Client: The target is a response regulatory domain-containing protein from Pseudomonadota.

Target sequence: MRHLLIIEDDDDLRHELVELVEALGGHAIGARSGHEALVLLDGACSVDVILCDLRLKAESGLDVLRMLRHRRSTSTTEPTMYLMTGHLDLTAAALSDIATTTSGLFTKPLRTATLRALVAGQTGSTGDA

Starting binder: MAEEIERYLRALRRFPWLDDPETLREVARRAAERGLPPESVARNKRRFFDIFIEVLRERRARQ

Modelled complex:
Amino acid sequence: MRHLLIIEDDDDLRHELVELVEALGGHAIGARSGHEALVLLDGACSVDVILCDLRLKAESGLDVLRMLRHRRSTSTTEPTMYLMTGHLDLTAAALSDIATTTSGLFTKPLRTATLRALVAGQTGSTGDA
Amino acid sequence: MAEEIERYLRALRRFPWLDDPETLREVARRAAERGLPPESVARNKRRFFDIFIEVLRERRARQ
């Protein structure tokens, strides 16, 4: 059973993703921002996967994941980090940065098959449209 | 009746929670029983999502 942290500022989408993960046999917690995510991770939550929206209201999801990686020096396990995006027109530089920082990028809307694979621990690929 | 189920399946395939055909057919059956016609999928996304969650949870419980 895997634990997911979902970082998404859209309340409806965040709640749907949490419900889907739980229906698929995982556990999920949601955060609206990088700060909320940091507080949750500092609260001794065990997290296996972080799934973060690339474009949050006040910040870049890539910057959030960089911050979380640098701030998590005492974790018992290193979570696998993914981004999700509604945009396909990313530059080659942006894609390179994403590949350096994360295990992959998925396009929104996320499919149940993608979430099922994350719960099972079987994905590391970038999602195409 | 089979034609009605197929209309549900076409409407549901446009949403991100696409899954195996057996699960989607069960969602369609429950939607029909609850008076949610196939043309109402876009207007009632939350209700269809709730039925989908119901079906997923029941599938897991049987295993």
């Amino acid at each position: 059973m895997r634990h997911l942290l979902i970082i998404e500022d859209d309340d409806d989408l965040r709640h749907e993703l949490v419900e889907l993960v739980e229906a698929l046999g995982g556990h999920a917690i949601g955060a609206r921002s990088g700060h909320e995510a940091l507080v949750l991770l500092d609260g001794a939550c065990s997290v296996d996967v972080i799934l973060c929206d690339l474009r949050l209201k006040a910040e870049s999801g890539l910057d959030v994941l960089r911050m979380l990686r640098h701030r998590r020096s005492t974790s018992t396990t290193e979570p696998t980090m993914y981004l999700m995006t509604g945009h396909l027109d990313l530059t080659a530089a942006a894609l390179s940065d994403i590949a350096t920082t994360t295990s992959g990028l998925f396009t929104k809307p996320l499919r149940t098959a993608t979430l099922r694979a994350l719960v099972a621990g079987q994905t590391g690929s970038t999602g195409d449209a | 009746m089979a034609e009605e189920i197929e209309r549900y399946l076409r409407a549901l395939r446009r949403f991100p929670w696409l899954d195996d055909p057996e699960t989607l057919r069960e969602v369609a059956r429950r939607a029909a029983e609850r008076g949610l016609p196939p043309e109402s999928v876009a207007r009632n996304k939350r209700r269809f999502f709730d039925i989908f969650i119901e079906v997923l949870r029941e599938r897991r419980a049987r295993q």

Consultant: All structures and changes in binding described here are predictions, not measurements.

Client: The first trial swaps two binder residues, P16G and S40G. What happens?

Consultant: Binding is expected to stay about the same. The binder's loop residue P16 rests against target P109, whereas glycine only grazes the target from P109 to T112. Position 40, in helix 3, has no stable contact either way. Binder K45 gains a salt bridge to target E16, but the starting sequence remains the working design.

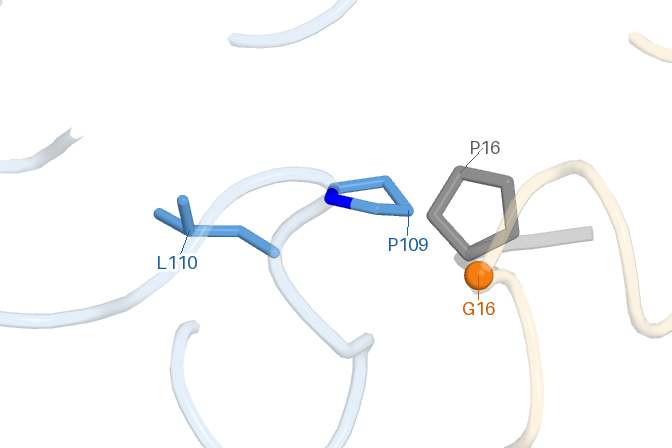
P16G beside target P109 and L110, with the old side chain gray, the new one orange and target residues blue. Throughout, dashed lines are the polar contacts of just the one model drawn; the text counts only contacts that most of the models share.

Client: What about L18N with D19Q?

Consultant: That pair is expected to hurt badly. Both original loop residues only brush target T112, yet the variant cannot be placed reliably on the target. Such light contacts don't explain the loss, and neither swap can be singled out.

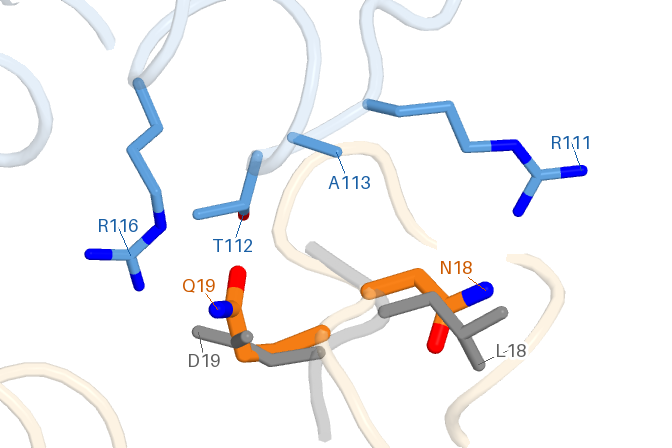
L18N and D19Q with target R111, T112, A113 and R116.

Client: And I53L with L56A, in helix 3?

Consultant: These are expected to hurt. Binder I53 lies against target E19, L20 and A23, and binder L56 against target A23 and L24. No dependable binding position remains after the swaps. Reshaping one nonpolar side chain while shortening the other probably spoils the fit.

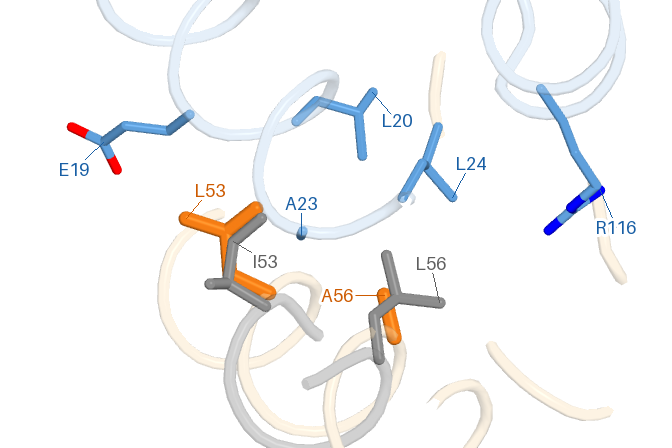
I53L and L56A with target E19, L20, A23, L24 and R116.

Client: How does K45R fare?

Consultant: No real change is expected, so it isn't kept. In helix 3, lysine has no lasting target contact, while arginine forms a salt bridge with target E16. The charges suit each other, but that alone brings no clear gain.

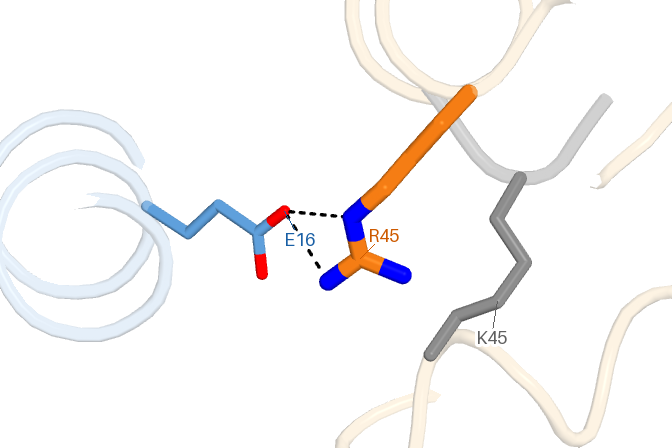
K45R beside target E16.

Client: What does R57Q do?

Consultant: It is expected to hurt a great deal. R57, in the binder's helix 3, leans on target A23, and with glutamine the binder's placement becomes uncertain. Arginine's long stem may cover the alanine better, or its charge may suit this acidic target helix.

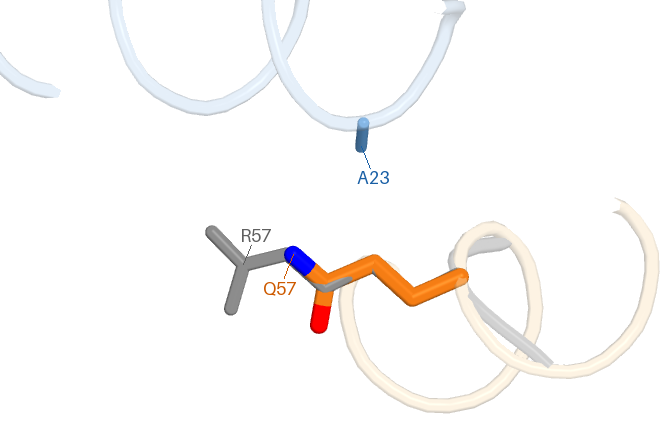
R57Q near target A23, with the variant laid onto the earlier design's pose.

Client: Suppose F49H and F52I go in together?

Consultant: Expect them to hurt severely. From helix 3, both phenylalanines press on target L20, and F49 also meets target E16 and E19. The variant has no convincing bound arrangement. A more polar ring and a smaller, branched side chain plausibly cover that leucine poorly, though their effects can't be separated.

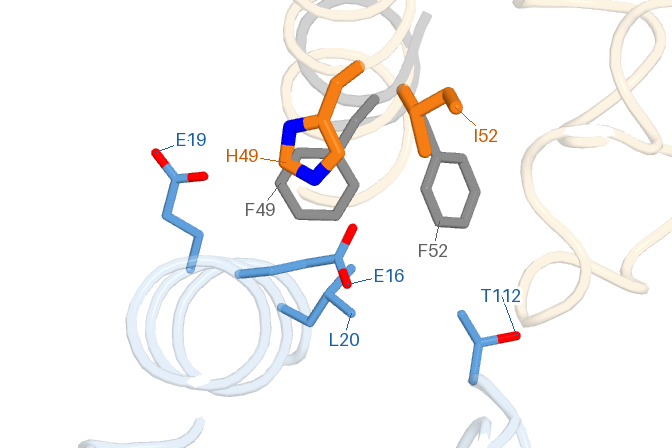
F49H and F52I with target E16, E19, L20 and T112.

Client: What comes of F15T with P16G?

Consultant: Predicted binding hardly moves, and the working design stays. Position 15, in helix 1, has no consistent target contact with either side chain. At binder position 16, proline's packing against target P109 gives way to a light touch on P109 and L110.

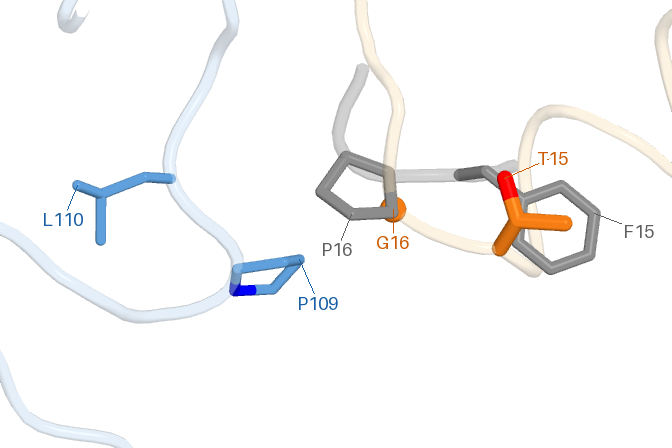
F15T and P16G with target P109 and L110.

Client: How about F49R?

Consultant: This swap is expected to hurt heavily. Binder F49 spans target E16, E19 and L20, and arginine leaves no trustworthy pose. Although it could in principle pair with the glutamates, the site seems to prefer a nonpolar face against the leucine and the glutamates' carbon stems.

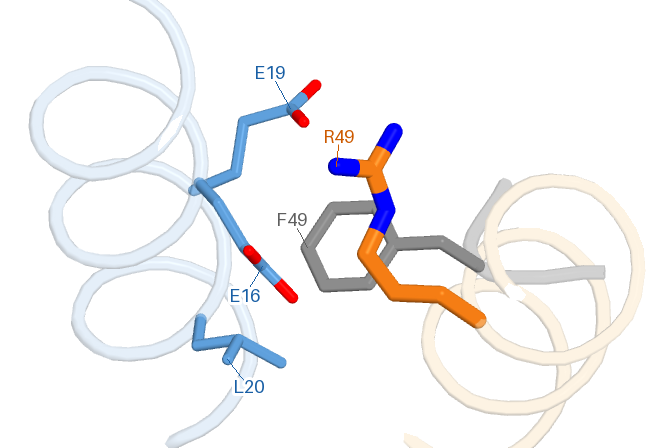
F49R with target E16, E19 and L20.

Client: What if P16G is combined with K45R?

Consultant: Together they are expected to help, and both enter the working design. Binder G16 skims target P109 through T112 in place of proline's packing on P109, and binder R45 adds the salt bridge to target E16. K45R alone is neutral, as is P16G with its earlier partners, so the gain appears to need the combination. Perhaps a more flexible loop lets the binder benefit from the bridge.

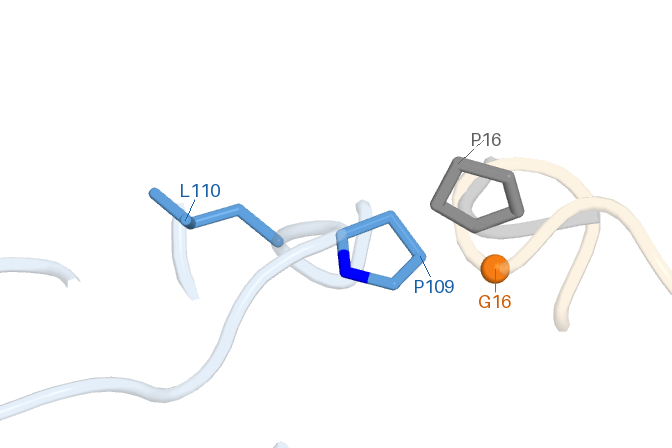
P16G, one of the two swaps, with target P109 and L110.

Client: From there, what does A42E do?

Consultant: It is expected to make little difference and isn't carried forward. Neither side chain at this helix 3 position holds a target contact, although binder L18 picks up a backbone hydrogen bond to target T112.

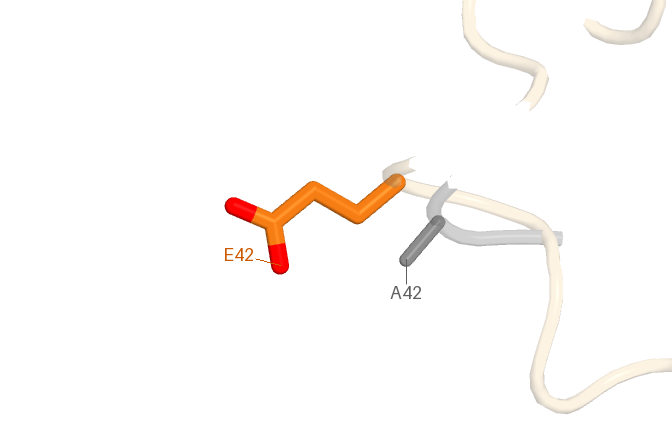
A42E, with no target residue near enough to draw.

Client: And F15T on this working design?

Consultant: It is expected to help greatly, and it joins P16G and K45R. Where F15 has no stable contact, threonine just reaches target L13, and the binder shifts position. Binder W17 gives up its backbone hydrogen bond to target T112 to lie against and hydrogen-bond with target E16, while binder L18 settles onto target L20. Binder D50 leaves the like charge of target E19, and binder L56 comes off target A23.

The benefit probably comes from this rearrangement more than from threonine's own contact. Since F15T with P16G is neutral without K45R, it also seems to depend on that arginine.

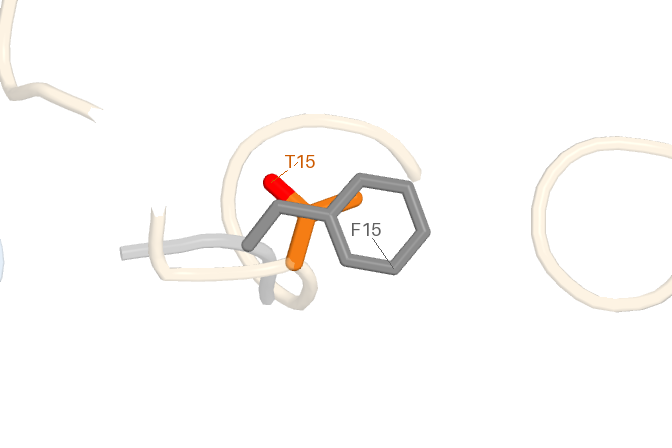
F15T, with the old binder laid onto the new pose and no target residue close enough to draw.

Client: What does S40G do by itself here?

Consultant: It is expected to hurt sharply. Position 40 still has no regular target contact, but binder D19 loses its packing against target P109 and R111. Glycine can loosen a helix, which may matter more in this pose, given that S40G with P16G is neutral in the starting design.

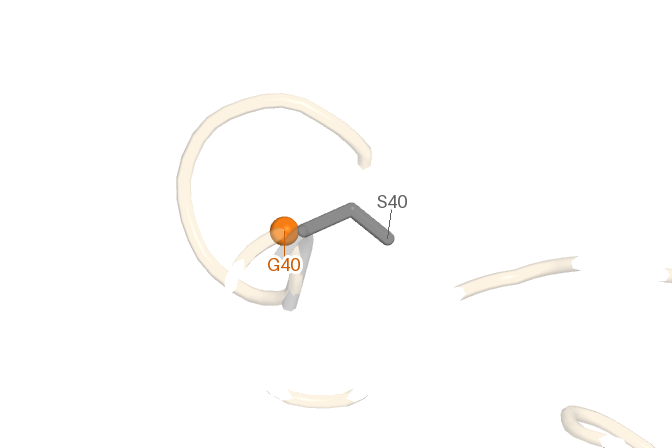
S40G, with the old binder laid onto the new pose and no target residue in drawing range.

Client: What about L24M, in the binder's helix 2?

Consultant: Expect that to hurt a lot. Neither side chain engages the target steadily, yet the pose moves. Binder W17 loses target E16, binder L18 loses target L20, and binder D50 returns near target E19. New contacts, a salt bridge from binder D19 to target R116 and packing of binder F52 on target T112, don't compensate. The original leucine may help position the loop from within the binder.

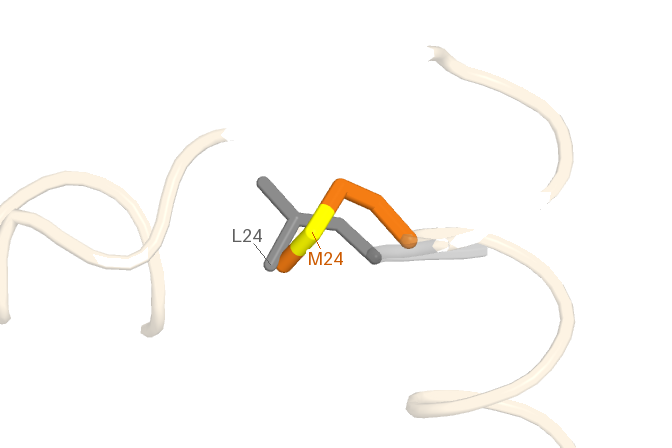
Binder swap L24M, with the old binder laid onto the new pose and no target residue near enough to show.

Client: How do A42E and F48I do together?

Consultant: They are expected to hurt substantially. Neither helix 3 position has a persistent target contact before or after. Still, binder W17 and L18 let go of target E16 and L20, and binder D50 nears target E19, although binder L56 gains packing on target L24. F48I is the likelier cause, but A42E's neutral result comes from an earlier design, so that is uncertain.

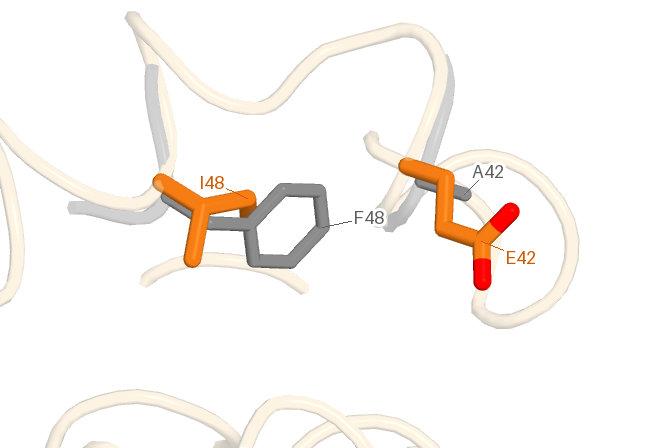
A42E and F48I, with the old binder laid onto the new pose and no target residue close enough to appear.

Client: And W17L with F49R?

Consultant: The pair is expected to hurt severely, leaving no reliable placement. Leucine cannot make the side-chain hydrogen bond that binder W17 offers target E16, and the ring of binder F49 no longer covers target E16, E19 and L20. F49R is already damaging in the starting design, so W17L's share is unknown.

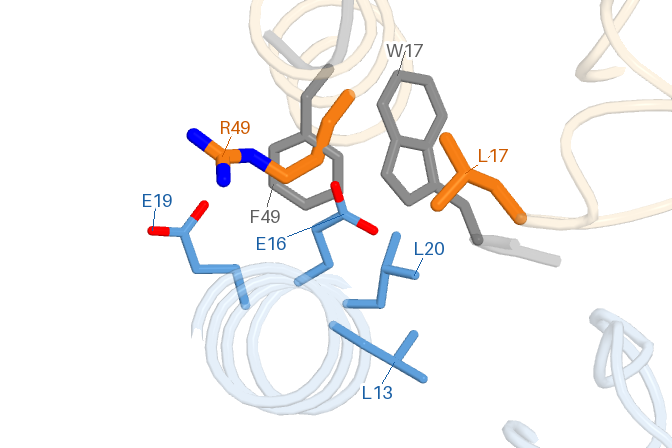
W17L and F49R with target L13, E16, E19 and L20.

Client: What happens with I5A and L24M?

Consultant: These swaps are expected to hurt considerably. The binder positions, in helices 1 and 2, lack steady target contacts in either form. Much as with L24M alone, the pose shifts: binder W17 and L18 lose target E16 and L20, binder D50 approaches target E19, and binder D19 pairs with target R116. Binder L56 also regains target A23. L24M could account for the damage without I5A.

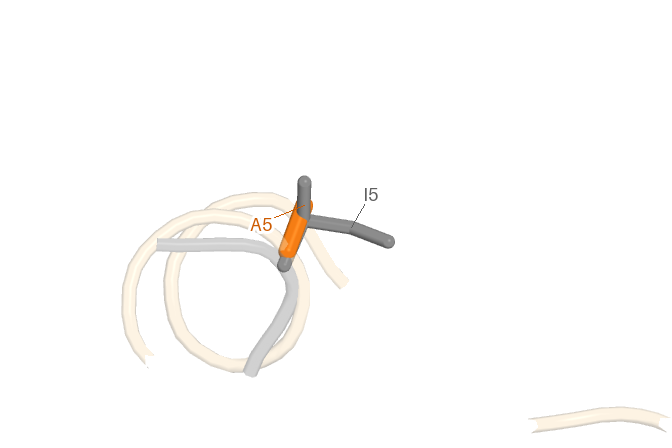
I5A, with the old binder laid onto the new pose and no target residue within drawing distance.

Client: What about D19T, in the loop?

Consultant: It is expected to hurt badly. Binder D19 nestles against target P109 and R111 and shares a backbone-to-backbone hydrogen bond with target L110. Threonine instead packs against and hydrogen-bonds to target T112. Binder L18 leaves target L20 and L110, gaining packing on P109 and R111 and a backbone bond with T112, and binder W17 stops packing on target E16. The new bonds apparently can't replace the leucine's nonpolar seat.

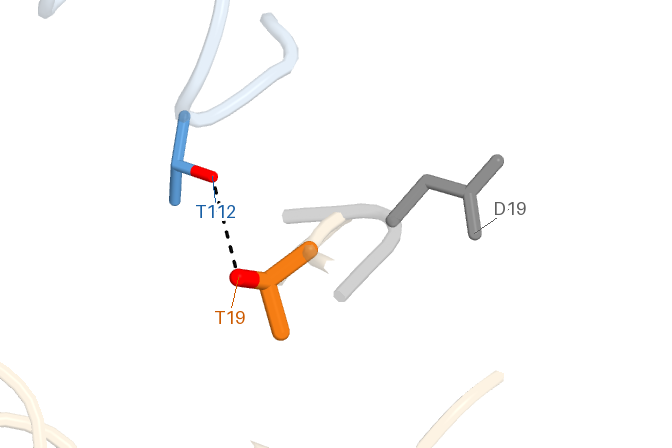
D19T beside target T112, with the old binder laid onto the new pose.

Client: Which design comes out best overall?

Consultant: The one carrying F15T, P16G and K45R. It is predicted to bind far better than the start, with a confidently modelled interface.

Final sequence: MAEEIERYLRALRRTGWLDDPETLREVARRAAERGLPPESVARNRRRFFDIFIEVLRERRARQ

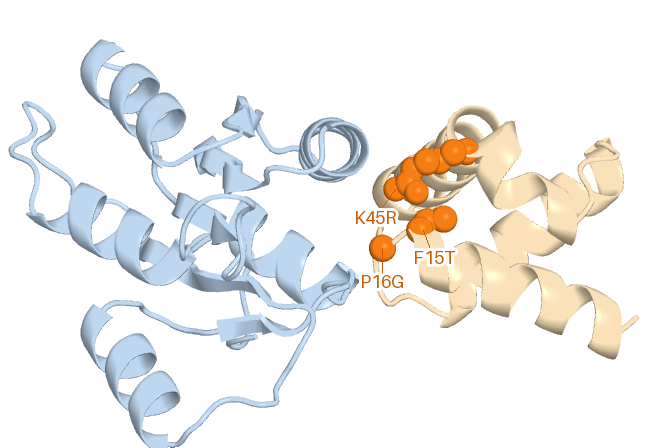
The whole final complex, target pale blue and binder pale orange, with the side chains changed by F15T, P16G and K45R as orange spheres.

Client: So what does this target want from a binder?

Consultant: The predictions favor nonpolar cover for target L20, supplied by the binder's aromatic F49 and F52 and aliphatic I53 and L18. Beside that patch, they favor positive side chains, with binder R45 and R46 pairing with target E16 and E19. Farther along, the long side chain of binder R57 rests on target A23, while binder R60 lies against target L24 and hydrogen-bonds to its backbone.

In the binder's loop, they favor W17 on target E16, L18 among target L20, L110, T112 and L115, D19 along target P109 to R111, and D20 hydrogen-bonded to target T112. Small residues at binder positions 15 and 16, together with R45, seem to allow that arrangement.

They disfavor polar or charged replacements for binder F49, trimming the contact face of helix 3, and pulling L18 from its seat. Poses that put binder D50 near target E19 also fare worse. Even swaps away from the interface, at binder positions 24, 40 and possibly 48, can disturb the loop's contacts and greatly weaken predicted binding.